Engineer: The target is the hydrogenase maturation factor HypA from Bacillota: MHELAIMQSVVNVCEREAKSRGFRRVESITLSVGAVSGIVPECLYDFFPTAAKGSVAEGARLVTHTIPASIDCPDCGYSGEISGTECPRCGGWGYKLRQGREFYIESLEVE

The starting design is an 84-residue minibinder: MKKKYNLYKRIYFAKIYDADGEEVGIIAIVTDDELDLEEITLAALEALAKGDVQYTDEDGNVYYPKVPEEEALNEGYTVEVLNQ

In silico complex, binder last:
């Protein structure tokens, strides 16, 4: 797992935004994490303090939102969320994943 | 006063392997765009040439391996996207 590197990249974005926009301190960081991205939000909380030390993000509140996995199934026309590996309407697995792999910084709350 | 900025900055995490299949390191690619595998691979190999790829050993020591760009692109380095 590369959670420290993940959190370092988030902090680097915070530093670039601080320079660009003129703020000095991040109060909170909201991340959106895909349910099937392979990134486990609980682990991010463990590594964030280390990554943020000495940065504009030091002491910031880290918030994660889960992006549910969803599909477009060409076989039966289902479009929606899934919790397993098969289309819930027809049982097929030839669907296109519409979302669920993402990782992005949704927002920053700053001072 | 508190302010909120909606960023929606996408981050792709790419792991790089050498020609022997040994891990070289990881890079975060920050972008506003949705990228395909070819685009992510090129960005990751260019990052290797710049010394931006991070390797952490089992003791927690951090390194930034760097190779010439021509080597990064032509000498069998491969890329695995962790959050495809």
């Amino acid at each position: 797992m590369h959670e420290l590197a993940i959190m370092q990249s988030v902090v680097n974005v915070c530093e670039r935004e601080a320079k660009s926009r003129g703020f000095r301190r991040v109060e909170s960081i909201t991340l959106s994490v895909g349910a099937v991205s392979g990134i486990v939000p609980e682990c991010l909380y463990d590594f964030f303090p280390t990554a943020a030390k000495g940065s504009v993000a030091e002491g910031a509140r880290l918030v994660t939102h889960t992006i549910p996995a969803s599909i477009d199934c060409p076989d039966c026309g289902y479009s929606g969320e899934i919790s397993g590996t098969e289309c819930p309407r027809c049982g097929g697995w030839g669907y296109k994943l519409r979302q669920g792999r993402e990782f992005y910084i949704e927002s920053l709350e700053v001072e | 006063m508190k302010k909120k900025y909606n960023l929606y900055k996408r981050i792709y995490f790419a792991k790089i392997y050498d020609a022997d299949g040994e891990e070289v390191g990881i890079i975060a690619i920050v972008t506003d765009d949705e990228l395909d595998l070819e685009e992510i691979t090129l960005a990751a190999l260019e990052a290797l040439a710049k010394g931006d790829v991070q390797y952490t050993d089992e003791d927690g020591n951090v390194y930034y391996p760097k190779v010439p760009e021509e080597e990064a692109l032509n000498e069998g380095y491969t890329v695995e996207v962790l959050n495809q």

How does it sit?

Analyst: Binder residues 3 to 11 run along the target's strand from Phe103 to Val110, pairing through backbone hydrogen bonds. Other binder side chains meet the target's N-terminal helix, from His2 to Arg21. Every structure and binding outcome here is a prediction from a modeled interface, not a measurement.

Engineer: The binder's loop residue Leu7 lies against target Glu17 and Leu108. What does Leu7 to Val do?

Analyst: Computed binding goes down, so the start remains the reference, our best design so far. Valine touches target Ile105, Ser107 and Leu108 but loses Glu17, probably being too short to reach the helix.

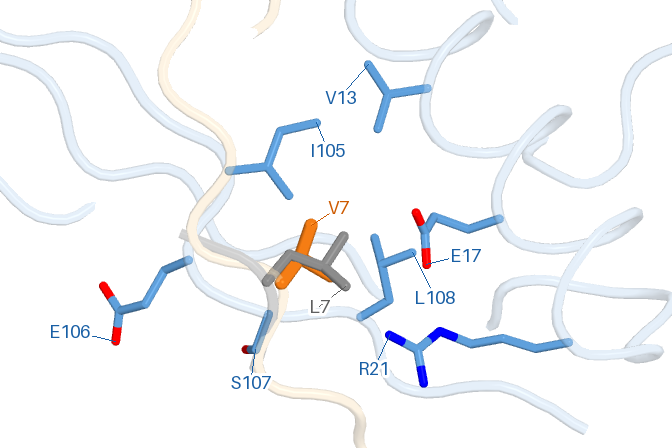
Leu7 to Val near target Glu17 and Leu108, with the old side chain gray, the new one orange and target residues blue. Throughout, dashed lines are the polar contacts of just the one model drawn; the discussion ignores those that don't recur across predictions.

Engineer: What about Lys9 to Gln with Gln54 to His? Lys9 makes a backbone bond with target Ile105, and Gln54 hydrogen-bonds to target Gln8.

Analyst: Together they send computed binding down. Gln9 keeps the backbone bond and His54 bonds to target Ser9, but binder contacts with target Val13 and Glu17 disappear. Looser helix packing may be the cost, from either edit.

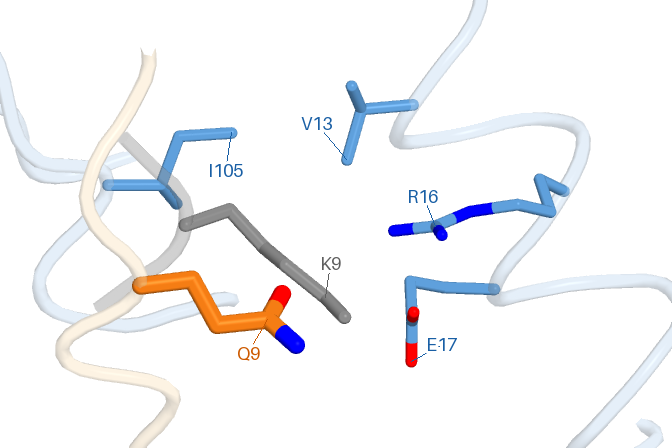
Lys9 to Gln beside target Val13, Glu17 and Ile105.

Engineer: And Tyr8 to Phe? This strand residue rests on target Tyr104 and Glu106.

Analyst: Computed binding holds steady. Phenylalanine makes the same contacts, so the hydroxyl seems dispensable.

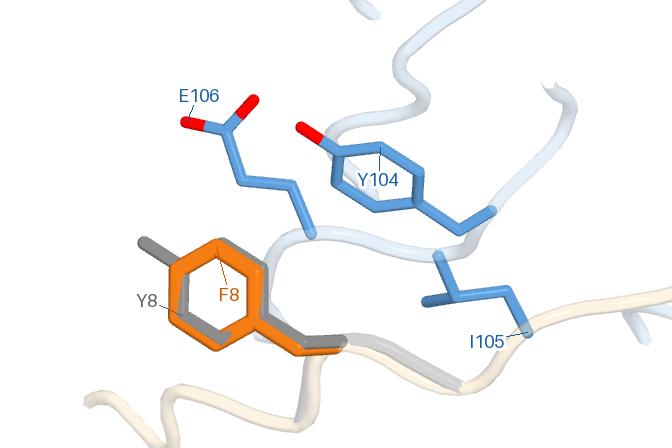
Tyr8 to Phe with target Tyr104 and Glu106.

Engineer: Gln84, at the binder's tail, grazes target Arg101. How does Gln84 to Glu fare?

Analyst: There is no real change in computed binding. Despite its complementary charge, glutamate only brushes the arginine too.

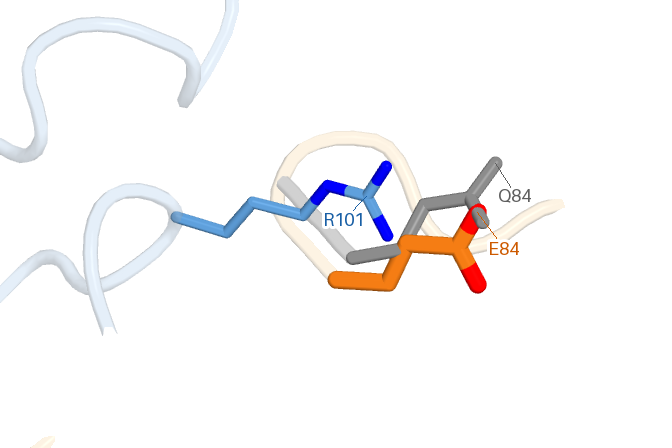
Gln84 to Glu near target Arg101.

Engineer: Lys3 pairs its backbone with target Val110. What happens with Lys3 to Leu?

Analyst: Computed binding stays level. Leucine keeps the pairing, which needs no particular side-chain chemistry.

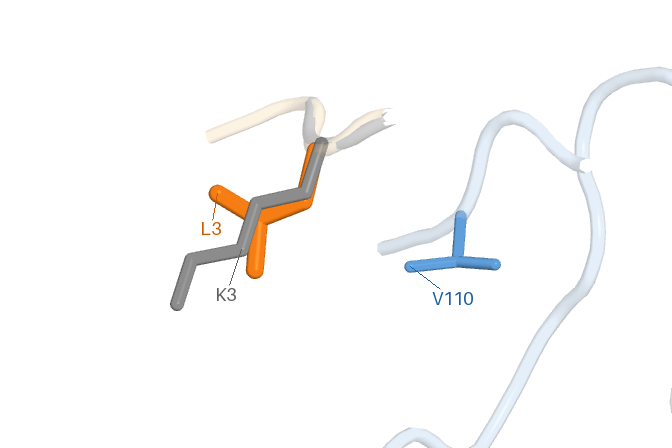
Lys3 to Leu beside target Val110.

Engineer: And Leu82 to Val, in a loop skimming target His2 and Ser37?

Analyst: That leaves computed binding about the same. Valine skims only Ser37, and there was probably little to lose.

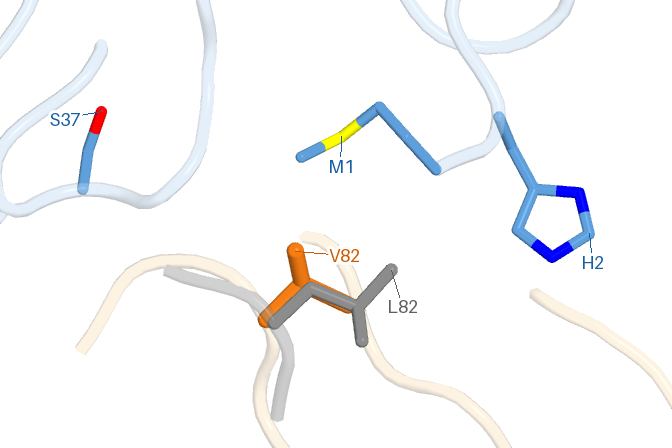
Leu82 to Val near target His2 and Ser37.

Engineer: Suppose Tyr8 to Met comes with Gln54 to Glu, changing the residues that meet target Tyr104, Glu106 and Gln8?

Analyst: Computed binding hardly moves. Methionine covers the same strand residues, while Glu54 has no stable target contact. Neither the ring nor the Gln8 bond looks essential, and the start is still the reference.

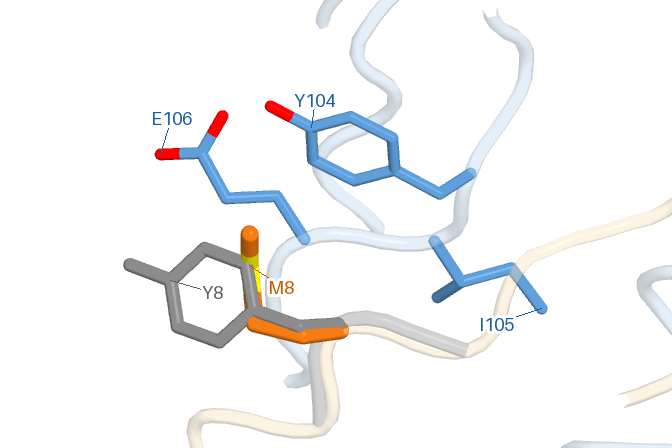
Tyr8 to Met against target Tyr104 and Glu106.

Engineer: Strand residue Lys15 only just reaches target His2. What does Lys15 to Ile give?

Analyst: Computed binding goes up, and this becomes the reference. Isoleucine settles against His2, and binder Asn83 gains contact with target Ser37. A branched, nonpolar side chain plausibly covers the histidine ring better than a flexible, charged one.

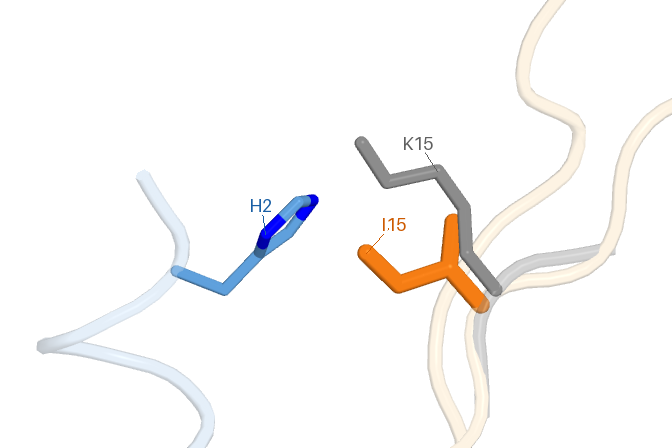
Lys15 to Ile beside target His2.

Engineer: With Ile15 in place, what about Tyr8 to Phe, over target Tyr104 and Glu106?

Analyst: Computed binding is essentially unchanged, as are the residue's contacts. Tyrosine stays.

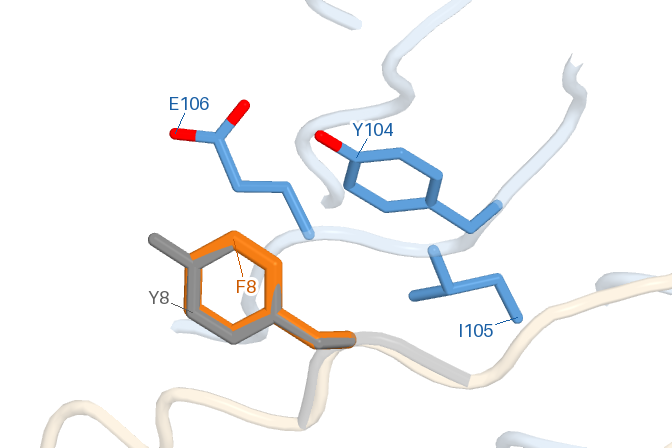
Tyr8 to Phe alongside target Tyr104 to Glu106.

Engineer: Phe13, on the same strand, touches target Ile6, Ile39 and Phe103. How does Phe13 to Pro turn out?

Analyst: Computed binding goes up sharply, making this the reference. Proline gives up Ile39 but keeps Ile6 and Phe103. Binder Ala28 now meets target Ile6 and makes a backbone hydrogen bond to target Ser9, while binder Ile11 reaches target Tyr104. Removing the bulky ring may let the binder's sheet sit closer to the helix.

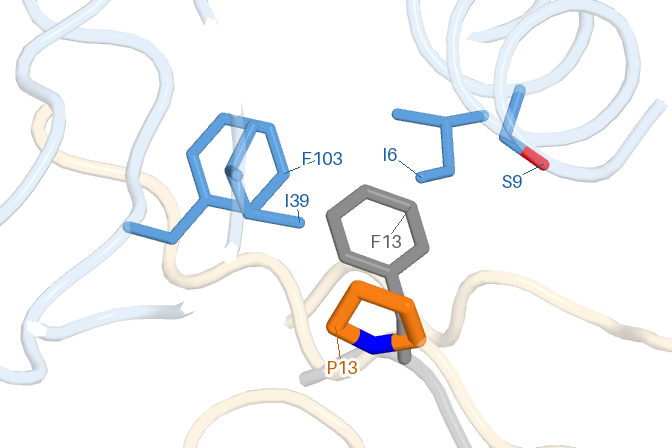
Phe13 to Pro among target Ile6, Ile39 and Phe103.

Engineer: And Ile11 to Gln? The isoleucine nestles against target Phe103, Tyr104 and Ile105.

Analyst: Down goes computed binding, by a large margin. Glutamine bonds to target Ser9 but loses Tyr104. Binder Pro13 leaves target Phe103, and binder Ala28 loses its helix contacts. A polar amide likely disrupts this hydrophobic cluster.

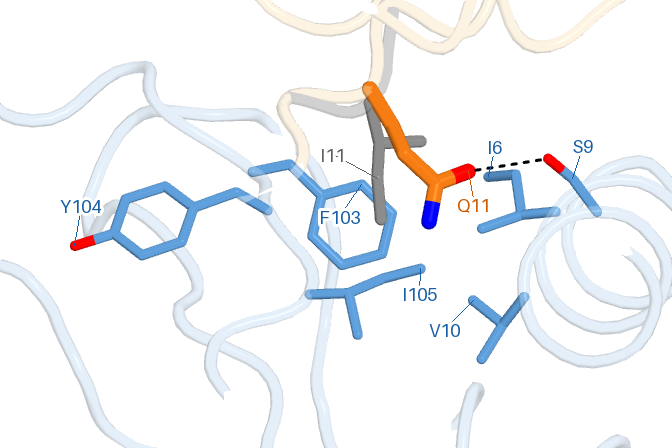
Ile11 to Gln with target Ser9, Phe103, Tyr104 and Ile105.

Engineer: What of Lys4 to Pro with Arg10 to Tyr? Lys4 lies along target Ser107 and Glu109, and Arg10 brushes target Phe103 and Tyr104.

Analyst: The pair takes computed binding down. Both new residues make only glancing contact, and binder Tyr8 loses its backbone bond to target Glu106. Proline may distort the paired strand, though its effect isn't isolated.

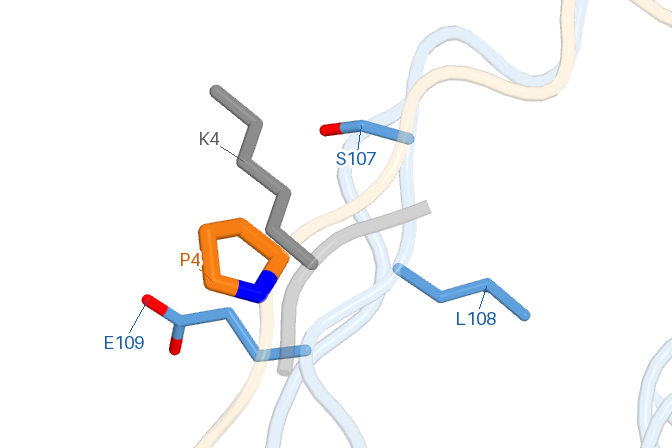
Lys4 to Pro beside target Ser107, Leu108 and Glu109.

Engineer: Pro13 touches target Ile6 and Phe103, and Leu82 grazes target Ser37. What follows from Pro13 to Ile with Leu82 to Phe?

Analyst: Computed binding goes down steeply. Ile13 keeps both partners and Phe82 reaches target Gly38 and Ile39, but binder Ala28 leaves target Ile6, and binder Asn83 loses a bond to target Arg101. Added bulk at either position could hinder a close fit.

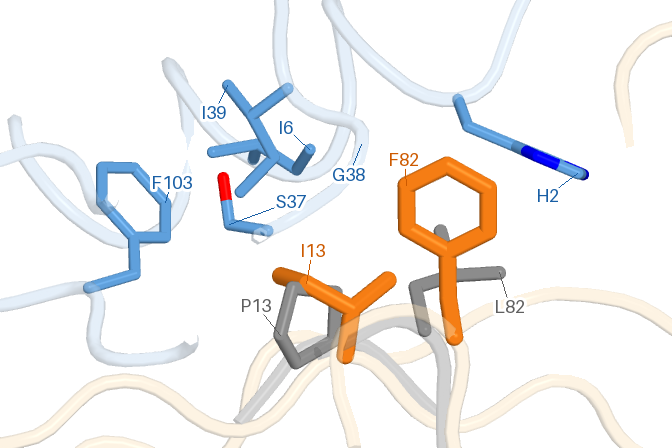
Pro13 to Ile and Leu82 to Phe near target Ile6, Gly38, Ile39 and Phe103.

Engineer: On the reference with Pro13, does Tyr8 to Phe matter at target Tyr104 and Glu106?

Analyst: Computed binding is flat here too, with the packing and backbone bonds preserved.

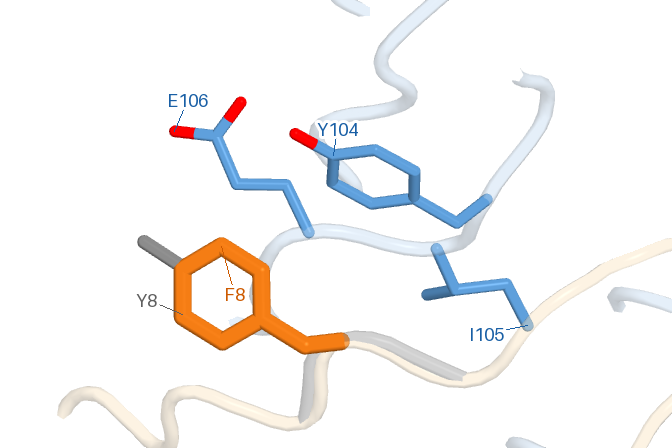
Tyr8 to Phe next to target Tyr104, Ile105 and Glu106.

Engineer: Loop residue Glu23 hydrogen-bonds to target His2, and Gln84 skims target Arg101. What about Glu23 to Gln with Gln84 to Leu?

Analyst: This design sees computed binding go down. Gln23 and binder Ile15 both lose His2, while Leu84 stays peripheral. The carboxylate may hold the histidine in place, although the tail edit could contribute.

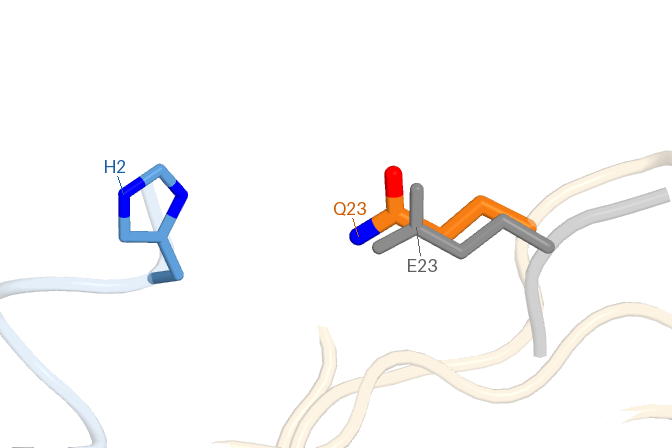
Glu23 to Gln near target His2.

Engineer: And Lys2 to Tyr, where the lysine leans on target Glu27?

Analyst: No appreciable shift in computed binding results, so lysine stays. Tyrosine bonds to Glu27 and touches target Glu111, but these edge contacts seem to add little.

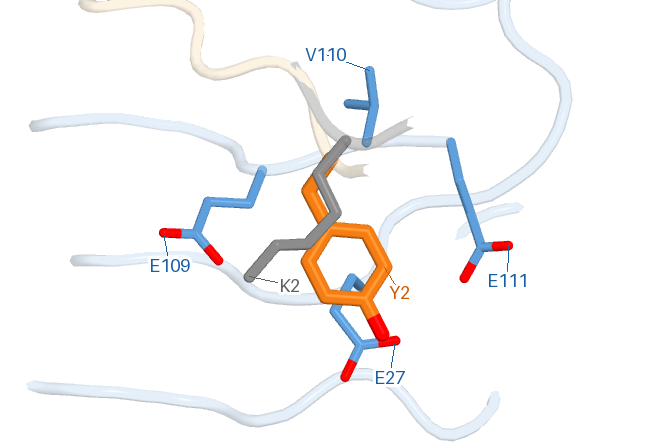
Lys2 to Tyr with target Glu27 and Glu111.

Engineer: How about Leu7 to Tyr with Tyr64 to Phe? Leu7 meets target Glu17 and Leu108, and Tyr64 brushes target Gln8.

Analyst: Computed binding goes down. Tyr7 hydrogen-bonds to target Glu17 and Arg21, but binder Tyr8 loses its backbone bonds to target Ile105 and Glu106, and Phe64 has no lasting contact. The larger residue at 7 may pry the strands apart, though the edits aren't separated.

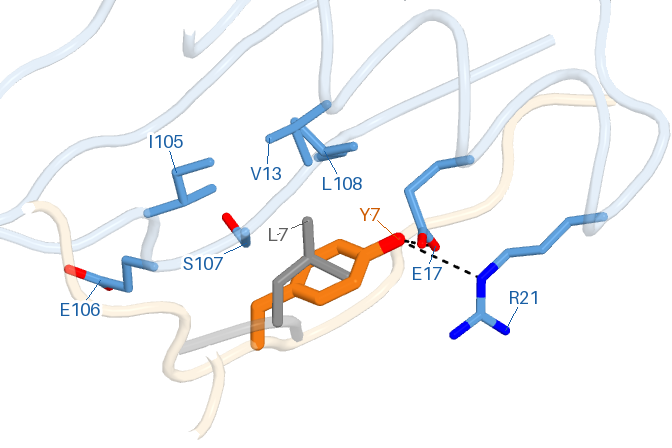
Leu7 to Tyr among target Glu17, Arg21, Ile105 and Leu108.

Engineer: Strand residue Ala28 sits against target Ile6 and bonds to target Ser9. What does Ala28 to Gln do?

Analyst: It drives computed binding far down. Glutamine touches target Ala5, Ile6 and Ser9, but the backbone bond is gone, and binder Gln54 loses target Ala5 and Gln8. The longer side chain probably wedges sheet and helix apart.

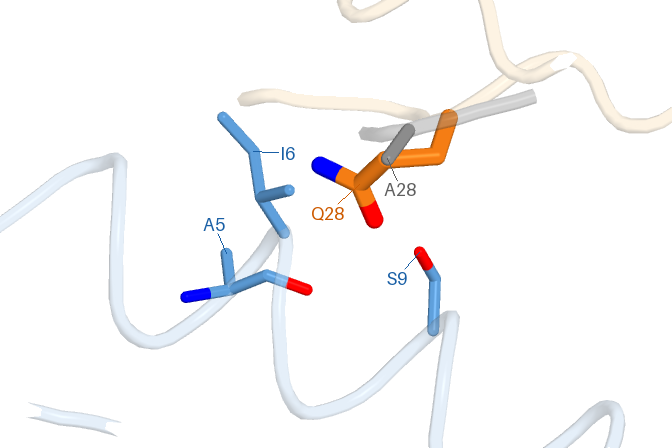
Ala28 to Gln against target Ala5, Ile6 and Ser9.

Engineer: And Lys9 to Tyr with Ile26 to Ala? Lys9 now touches target Val13, and Ile26 touches target His2.

Analyst: With both, computed binding goes up, and the reference takes them on. Tyr9 lies across target Val13 and Glu17, hydrogen-bonding to the latter, which binder Leu7 no longer touches. Ala26 still meets His2, and binder Gln54 trades target Gln8 for Leu4 and the backbone of Ala5. Better helix coverage, less crowding or both could explain the gain.

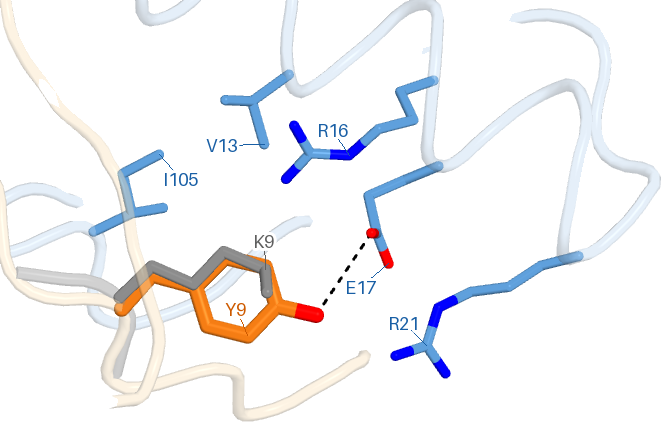
Lys9 to Tyr with target Val13, Glu17 and Ile105.

Engineer: Which design is best overall?

Analyst: That one, carrying Lys15 to Ile, Phe13 to Pro, Lys9 to Tyr and Ile26 to Ala. Its computed binding is far above the start's, and its predicted interface is confident: MKKKYNLYYRIYPAIIYDADGEEVGAIAIVTDDELDLEEITLAALEALAKGDVQYTDEDGNVYYPKVPEEEALNEGYTVEVLNQ

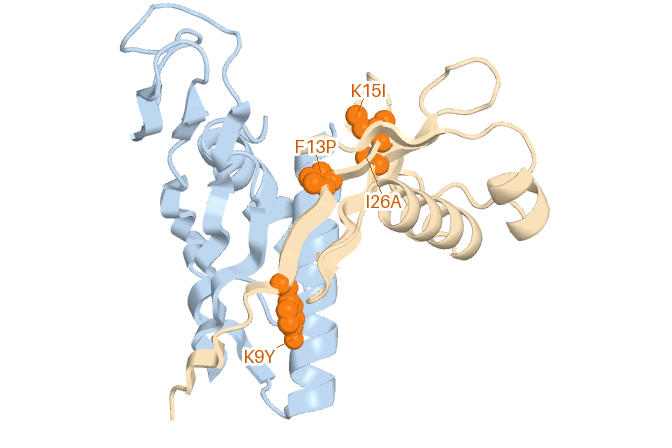
The final complex, with the target pale blue, the binder pale orange and side chains that differ from the start as orange spheres.

Engineer: So what does this target want from a binder?

Analyst: The predictions favor unbroken backbone pairing along target Phe103 to Val110, with a sheet fitted closely against the helix. On the binder, that means hydrophobic Ile11 by target Phe103 and Ile105, compact Pro13 and Ala28 by target Ile6, and medium-sized leucine at 7. Target His2 appears to suit nonpolar Ile15 and acidic Glu23. Binder Tyr9 over target Val13 and Glu17 is favored together with a small residue at 26.

Binder positions 2, 3 and 8 tolerate the substitutions tried, as do modest changes at 82 and 84. The predictions argue against a polar residue at 11 and bulk at 28, and less firmly against bulk at 13 or proline at 4. Above all, they disfavor gaining side-chain contacts at the expense of strand pairing or the close fit to the helix.